A minibinder against a bacterial Ig-like domain

A histidine stands between two lysines along one strand of the target, an Ig-like domain-containing protein from Bacillota. Its backbone is available for strand pairing, and its ring offers both a flat face and hydrogen-bonding nitrogens.

The target sequence is MIYSGDTVRLKCHFKSLNGQSVDPTNPTLTTYDTDQTQIEQINLDDTNKEDVGVYFVDYQVPDDKQKIIFEFRGEHNSNPIVVRDSLEIKFN

The starting binder, of 85 residues, is MIEEIKEEVLARMEGFEDDELDIEVALDEDNTLTLRFVFKFNGREFTVTETFQFDEDGNLITQAMPIVMQDPDEEDFDEVEAAFQ

Backbone model:
Amino acid sequence: MIYSGDTVRLKCHFKSLNGQSVDPTNPTLTTYDTDQTQIEQINLDDTNKEDVGVYFVDYQVPDDKQKIIFEFRGEHNSNPIVVRDSLEIKFN
Amino acid sequence: MIEEIKEEVLARMEGFEDDELDIEVALDEDNTLTLRFVFKFNGREFTVTETFQFDEDGNLITQAMPIVMQDPDEEDFDEVEAAFQ
Repeated sequence: MIYSGDTVRLKCHFKSLNGQSVDPTNPTLTTYDTDQTQIEQINLDDTNKEDVGVYFVDYQVPDDKQKIIFEFRGEHNSNPIVVRDSLEIKFN
Repeated sequence: MIEEIKEEVLARMEGFEDDELDIEVALDEDNTLTLRFVFKFNGREFTVTETFQFDEDGNLITQAMPIVMQDPDEEDFDEVEAAFQ
């Protein structure tokens, strides 16, 4: 359960079709409001990198929203790697 | 196919199973299969999502696995990640 003002760790393992960890080209984390309005876009660099293909952000959830969508995106061998999920945010 | 995937995932989680394990499976129109796991480990709630993208012929193209942890703890995060390796 995630509450308004909490910090959550969002981590993504980018993998090839073999399931091997791969370093994506131009990795980003983007967050959206439920109406698809972009809240923030973070370019992931070595400060966000834990290992080959493993990126993270300690993200502070907004205090005025009940739900957001996050998107990790990158590219490997000209194939986009895109994953999205939602965060439900509890007031109080 | 979806039931077979759920059974395989449940077998993988046998060592970490909690009373609150919830598994959701979805196949989107964009040829994307998503397996979403919500569970507690050492009192922390985790959401792990395995995403598989396929081309029009049904060939696997890419994978990604985002993990969300409330109140980050590196040791617990590492144990959860190992279970999904």

Every structure here is modelled, and every statement about binding is a prediction drawn from those models rather than a measurement.

The binder's fourth strand pairs with the target backbone at Arg9, Lys11, His13 and Lys15. Its second and third strands reach target Val83 and Asp85, and its second helix lies over target Arg9, Lys11 and His13. Each mutant is made from the current lead and compared with it.

If the binder is edited by P66S, it is predicted to bind more strongly. In the fourth strand, serine rests against target Phe70 and Val83 as proline does, while binder Thr62 gains a hydrogen bond to the backbone of target Pro80. Proline lacks an amide hydrogen and restricts the backbone, so its removal plausibly lets the strand settle. This mutant becomes the current lead.

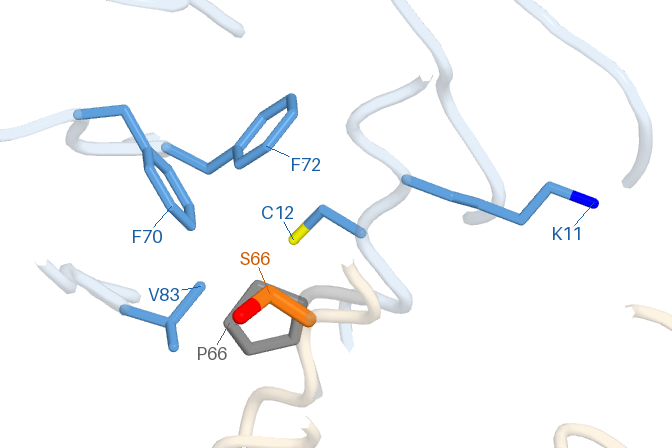
P66S, with the old side chain gray, the new one orange, and target residues including Phe70 and Val83 blue. Dashes in these pictures mark polar contacts in a single prediction; only those that persist from model to model count as bonds in the text.

Predicted engagement of the target by the E81L mutant wanes sharply. Binder Glu81, in the second helix, forms a salt bridge with target Lys11 and a hydrogen bond with target His13. Leucine can make neither, and the mutant finds no reliable placement. This polar patch seems to suit a carboxylate despite the nearby target Glu50, and the glutamate stays.

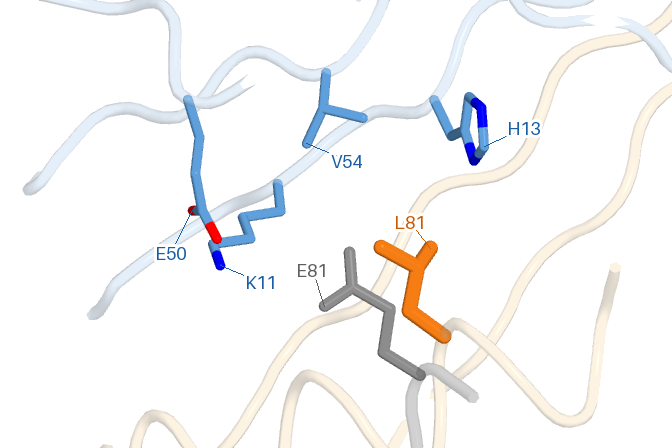
E81L beside target Lys11, His13 and Glu50.

The computed verdict on T32I is improved binding. Threonine at this second-strand position has no lasting contact, whereas isoleucine meets target Val82, probably covering a nonpolar spot. Binder Asp28 also gains a salt bridge to target Arg84, and binder Gln53 settles against target Pro80. The swap is kept.

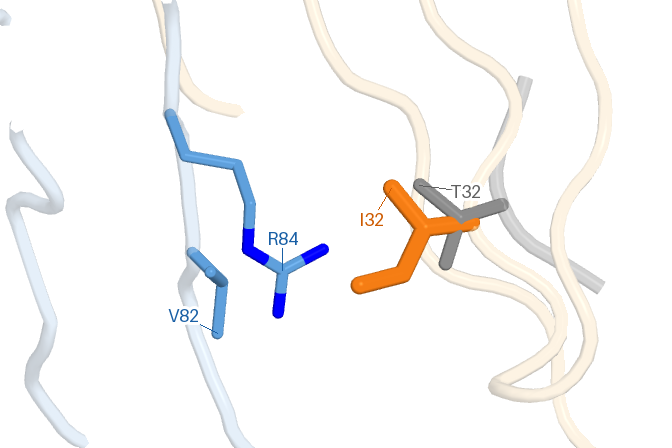
T32I beside target Val82 and Arg84.

The swaps T49N, L60F, Q70N and E81A are made together, and the expected outcome is a steep decline in binding. In the current lead these positions touch, in order, target Val83 and Asp85, Leu17, Met1, and Lys11 and His13. The mutant cannot be placed with confidence and is dropped. Losing binder Glu81 is a reasonable suspect, but the other swaps may contribute.

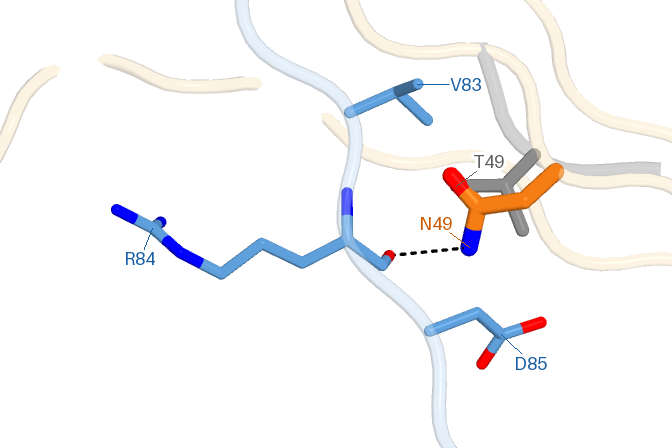
T49N beside target Val83, Arg84 and Asp85.

Versus the current lead, the mutant with T62S, Q70N and P72Y is predicted to be the stronger binder. Binder Tyr72 reaches from a loop to target Arg9, where proline has no steady contact, and aromatic rings generally sit well against arginine. Binder Ser62 keeps the hydrogen bond to target Pro80, while binder Asn70 touches target Met1 without glutamine's hydrogen bond. All three swaps go forward, their separate shares unknown.

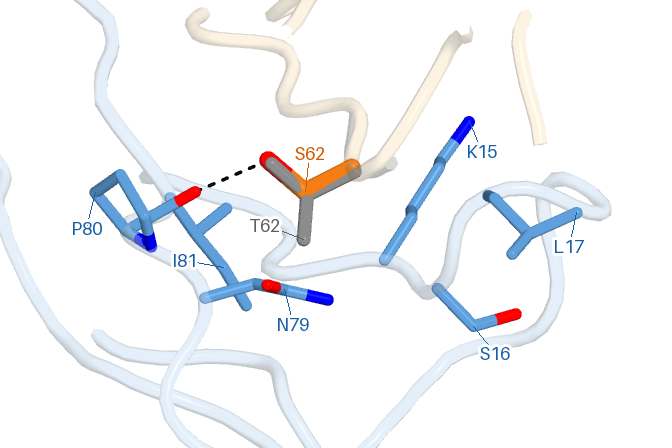
T62S beside target Asn79, Pro80 and Ile81.

Edited by T49V, the binder is expected to bind about as strongly as before. This third-strand position trades a hydrogen bond to target Asp85 for simple contact with it, and still touches target Val83. Valine and threonine are nearly the same shape, which suggests that the hydroxyl adds little. The current lead is unchanged.

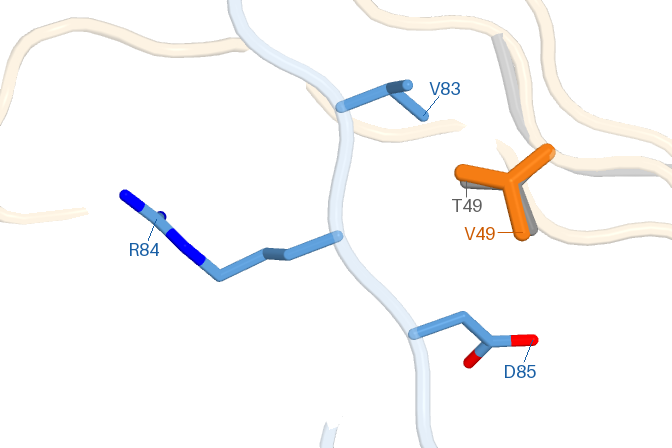
T49V beside target Val83, Arg84 and Asp85.

When E81L is made in the current lead, modelled engagement again falls sharply. No dependable arrangement emerges once the glutamate's links to target Lys11 and His13 are removed. The same result in a second background supports the inference that leucine is ill suited to this polar surface, and the swap is discarded.

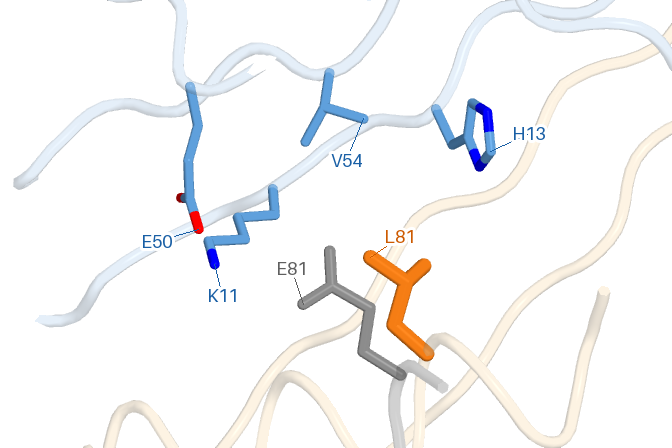
E81L with target Lys11, His13, Glu50 and Val54.

For I32V, E50I and L60G together, the predicted verdict is much worsened binding. The shorter binder Val32 no longer holds target Val82, and binder Gly60, a loop residue now without a side chain, only grazes target Leu17. Binder position 50 has no steady contact in either form. Salt bridges from binder Asp28 and Asp30 to target Arg84 also disappear. Lost nonpolar cover may be part of the cost, and none of the swaps is kept.

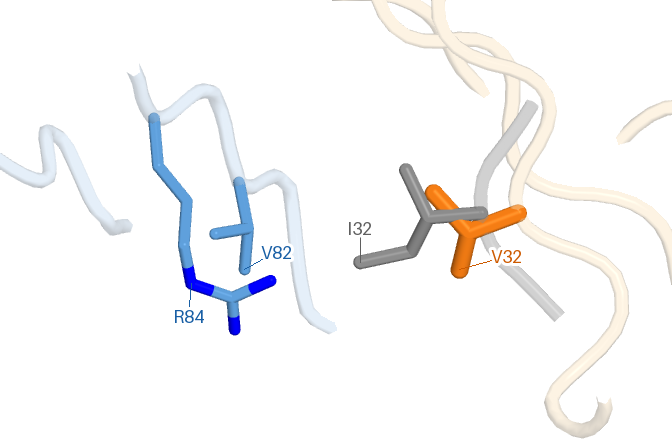
I32V beside target Val82 and Arg84.

The binder receives D30L, E50P, A64I and E81D, and the computed outcome is a decline in binding. Binder Leu30 gives up the salt bridge to target Arg84. Binder Ile64 leaves alanine's place on target Val83 for Lys15, Val22, His76 and Ile81, and binder Asp81 pairs with target Lys15 instead of Lys11. The whole binder shifts, perhaps because of the bulk at 64 or because its Pro50, though off the interface, distorts the third strand. The mutant is set aside.

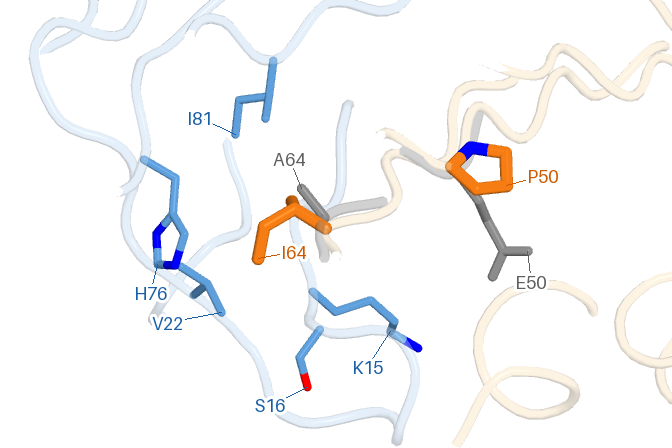
A64I and E50P, with the old binder laid onto the new pose, near target Lys15, Val22, His76 and Ile81.

Against the current lead, the mutant with I61L, A64L and S66F is predicted to be by far the weaker binder. The original fourth-strand residues lie against target Asn79, Pro80, Val83 and Phe70, and the mutant has no trustworthy fit. Large side chains at 64 and 66 may crowd the space over target Val83, though neither is tested alone. The current lead stands.

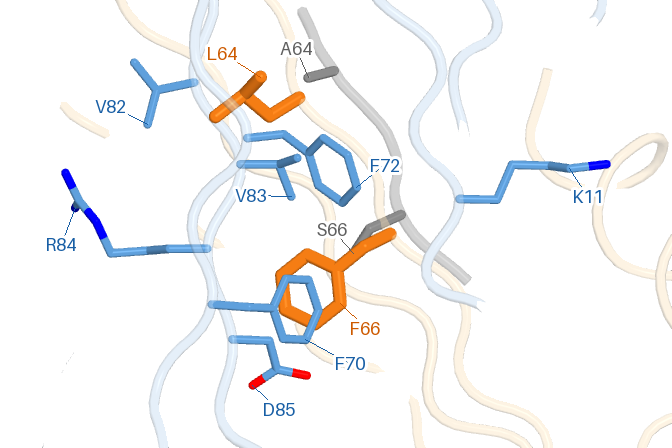
S66F and A64L, with the mutant laid onto the earlier design's pose, near target Phe70, Phe72 and Val83.

If the binder is edited by L60Y, it is predicted to bind less strongly. Tyrosine still touches target Leu17, but binder Gln63 loses a hydrogen bond to that residue's backbone. The larger ring may disturb the local fit, and leucine is retained.

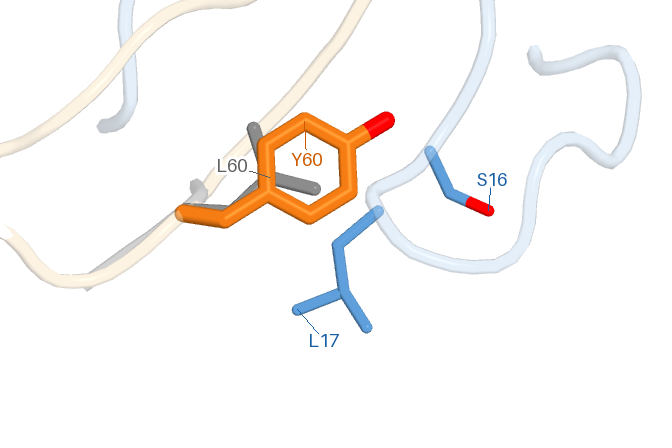
L60Y beside target Ser16 and Leu17.

With T49V, I61L, S62T and M65L, computed engagement of the target intensifies. Binder Thr62 keeps its hydrogen bond and, with its added methyl group, touches target Asn79 and Pro80 as well as Ile81. Binder Leu61 holds target Asn79 but not Pro80, binder Leu65 meets target His13 just as methionine does, and binder Val49 repeats a swap that is neutral alone. Closer packing at 62 is one possible reason, and all four swaps are carried forward.

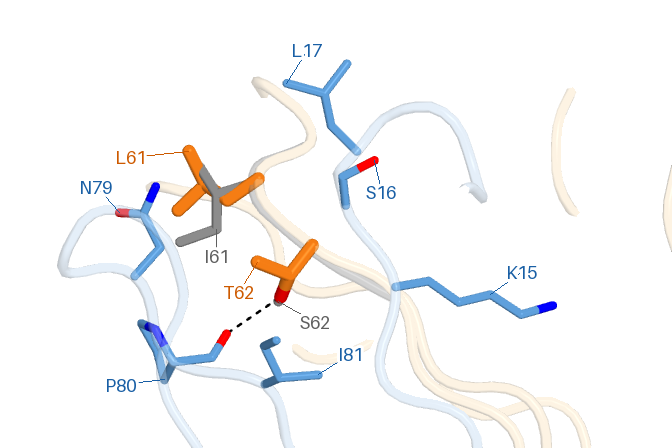
S62T and I61L beside target Leu17, Asn79, Pro80 and Ile81.

The modelled verdict on Q63H is greatly worsened binding. Histidine preserves the fourth strand's pairing with target Lys15 and touches target Gly19, but lacks glutamine's hydrogen bond to the backbone of target Leu17. Contacts with target Pro80, Val82 and Arg84 are lost farther along the sheet. The flexible amide apparently reaches a partner that the ring cannot, and glutamine remains.

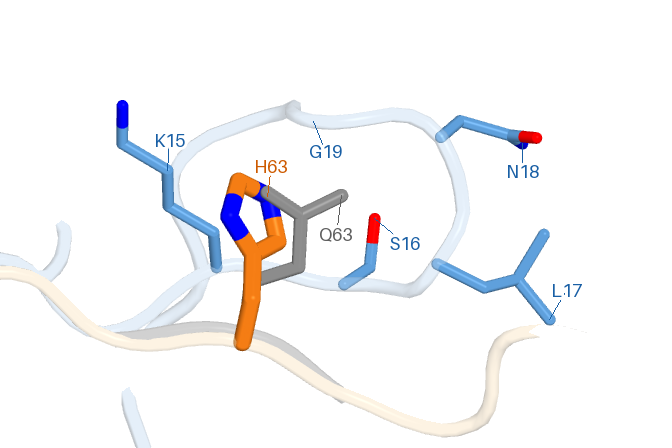
Q63H beside target Lys15, Leu17 and Gly19.

The swap L35F is made, and the predicted outcome is an improvement in binding. Neither side chain at this second-strand position has a steady contact with the target, so the contacts do not explain the result. An effect on the binder's own fold is conceivable. The swap joins the current lead.

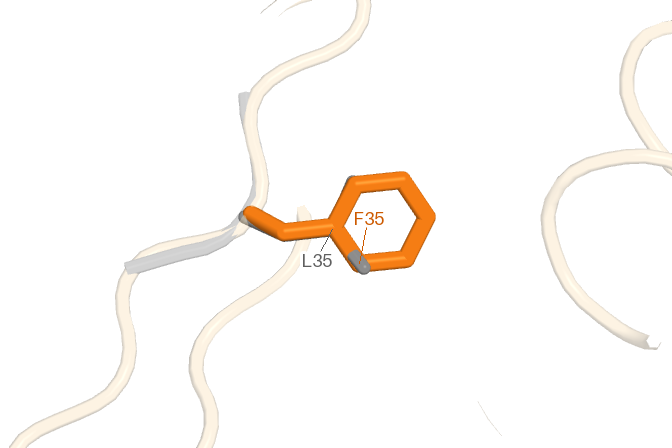
L35F, with no target residue close enough to be drawn.

Compared with the current lead, the mutant with R12K, E45D and F77Y is expected to be the stronger binder. In the second helix, binder Tyr77 keeps phenylalanine's contact with target Lys11 and adds a hydrogen bond to target His13. Binder Asp45 picks up the backbone of target Met1, while binder Lys12, in the first helix, stays off the interface. Target Lys11 gains a hydrogen bond from binder Tyr72 but loses its backbone bond to binder Ile67 and its salt bridge to binder Glu81, so that bridge appears dispensable here. The swaps are adopted as a group.

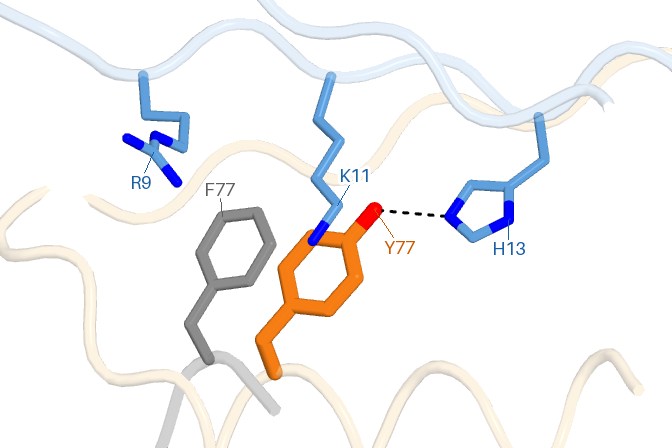
F77Y beside target Arg9, Lys11 and His13.

Edited by T62P, L65M and N70S, the binder is predicted to bind much less strongly. Binder Pro62 cannot donate threonine's hydrogen bond to target Pro80 and now leans toward target Ser16 and His76. Binder Met65 keeps leucine's contacts, and binder Ser70 scarcely reaches target Met1. Contacts with target Val82 and Arg84 also lapse. Proline in the pairing strand is the likeliest cause, though it is not isolated, and the mutant is dropped.

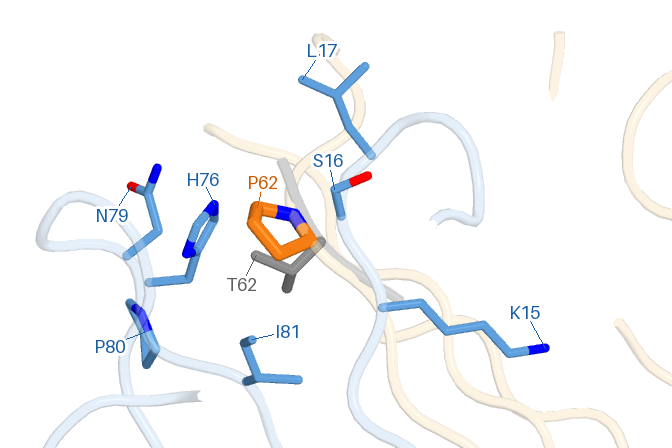
T62P beside target Ser16, His76, Pro80 and Ile81.

With V49T, L65M, N70S and Y77E, predicted engagement wanes. Binder Glu77 forms a salt bridge with target Lys11, but loses the hydrogen bond to target His13 and brings negative charge near target Glu50, which may outweigh the gain. Binder Thr49 regains its hydrogen bond to target Asp85, and binder positions 65 and 70 keep their partners. These swaps are not retained.

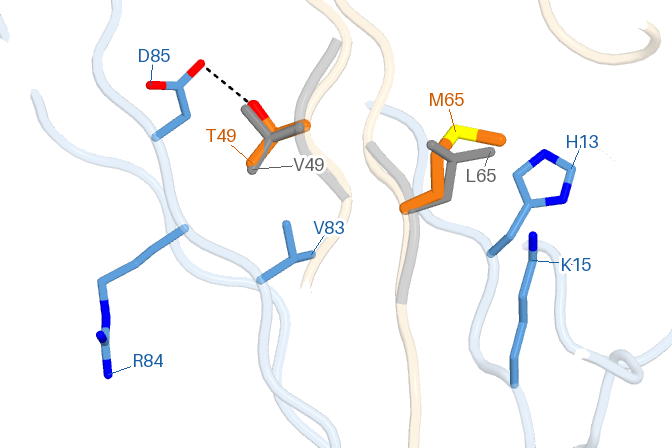
L65M and V49T beside target His13, Lys15, Val83 and Asp85.

The computed verdict on T62Y is much worsened binding. Tyrosine forms hydrogen bonds with target His76 and touches target Ser16, Asn79 and Ile81, yet gives up the bond to the backbone of target Pro80. Binder Ile32, Gln53 and Leu61 lose their packing against target Val82, Pro80 and Asn79. The ring seems to make its contacts at the expense of the surrounding fit, and threonine stays.

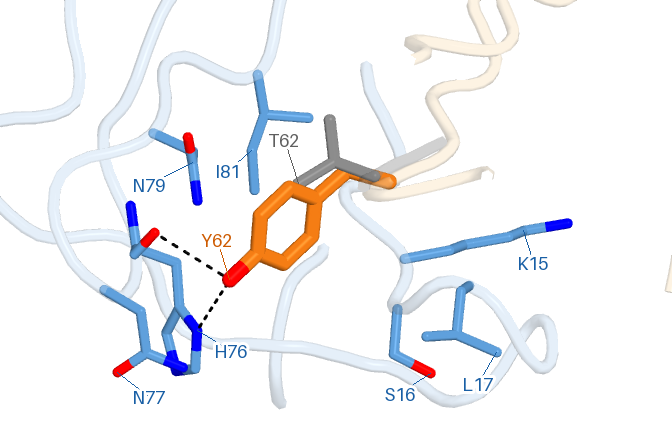
T62Y beside target Ser16, His76, Asn79 and Ile81.

The swaps D45N, T51S, L60M and L61A are made together, and the expected outcome is a large decline in binding. Binder Asn45 only brushes target Met1, where aspartate makes a hydrogen bond. Binder Ser51, Met60 and Ala61 keep their partners, although serine and alanine offer less surface. Target His13 loses contacts with binder Leu65, Tyr77 and Glu81, suggesting a wider loosening that cannot be assigned to one swap. The current lead is kept.

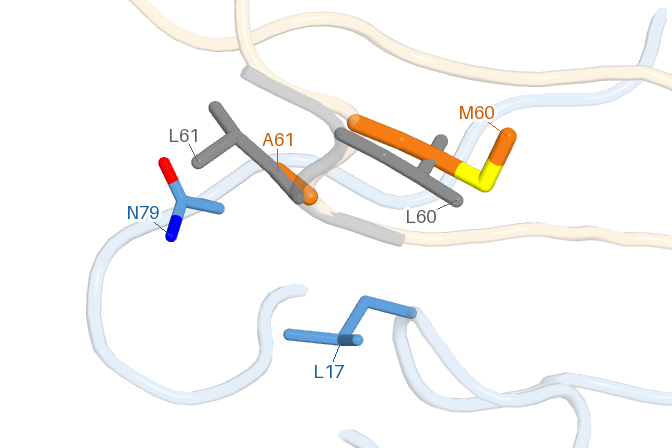
L61A and L60M beside target Leu17 and Asn79.

The best design overall carries R12K, T32I, L35F, E45D, T49V, I61L, M65L, P66S, Q70N, P72Y and F77Y. Its interface is modelled with confidence, and it is predicted to bind far better than the starting binder.

Its sequence is MIEEIKEEVLAKMEGFEDDELDIEVALDEDNILTFRFVFKFNGRDFTVVETFQFDEDGNLLTQALSIVMNDYDEEDYDEVEAAFQ

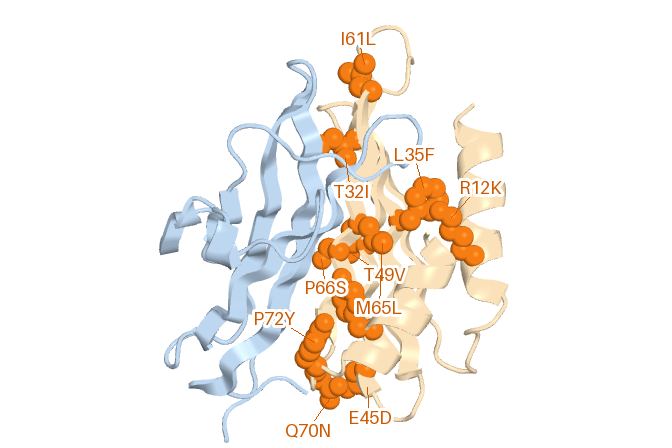
The whole final complex, with the target pale blue, the binder pale orange, and side chains that differ from the start as orange spheres.

The predictions favor a binder strand that pairs with the target backbone at His13, Lys15 and Leu17. Along it, they prefer threonine or serine at 62 for the hydrogen bond to target Pro80, glutamine at 63 to reach the backbone of target Leu17, and serine over proline at 66, with small residues probably best at both 64 and 66 over target Val83. On the flanks, they favor binder Ile32 against target Val82 and binder Leu60 against target Leu17, while binder position 49 accepts valine or threonine. Over target Arg9, Lys11 and His13, the favored arrangement is binder Glu81 with tyrosines at 72 and 77, though each tyrosine is tested only alongside other swaps. Binder Phe35 helps without a steady contact of its own.

The predictions most clearly disfavor leucine at binder position 81, tyrosine at 62, histidine at 63 and, less severely, tyrosine at 60. The combined mutants also counsel against putting proline into the pairing strand, adding bulk at 64 and 66, or trimming the nonpolar side chains on the flanks.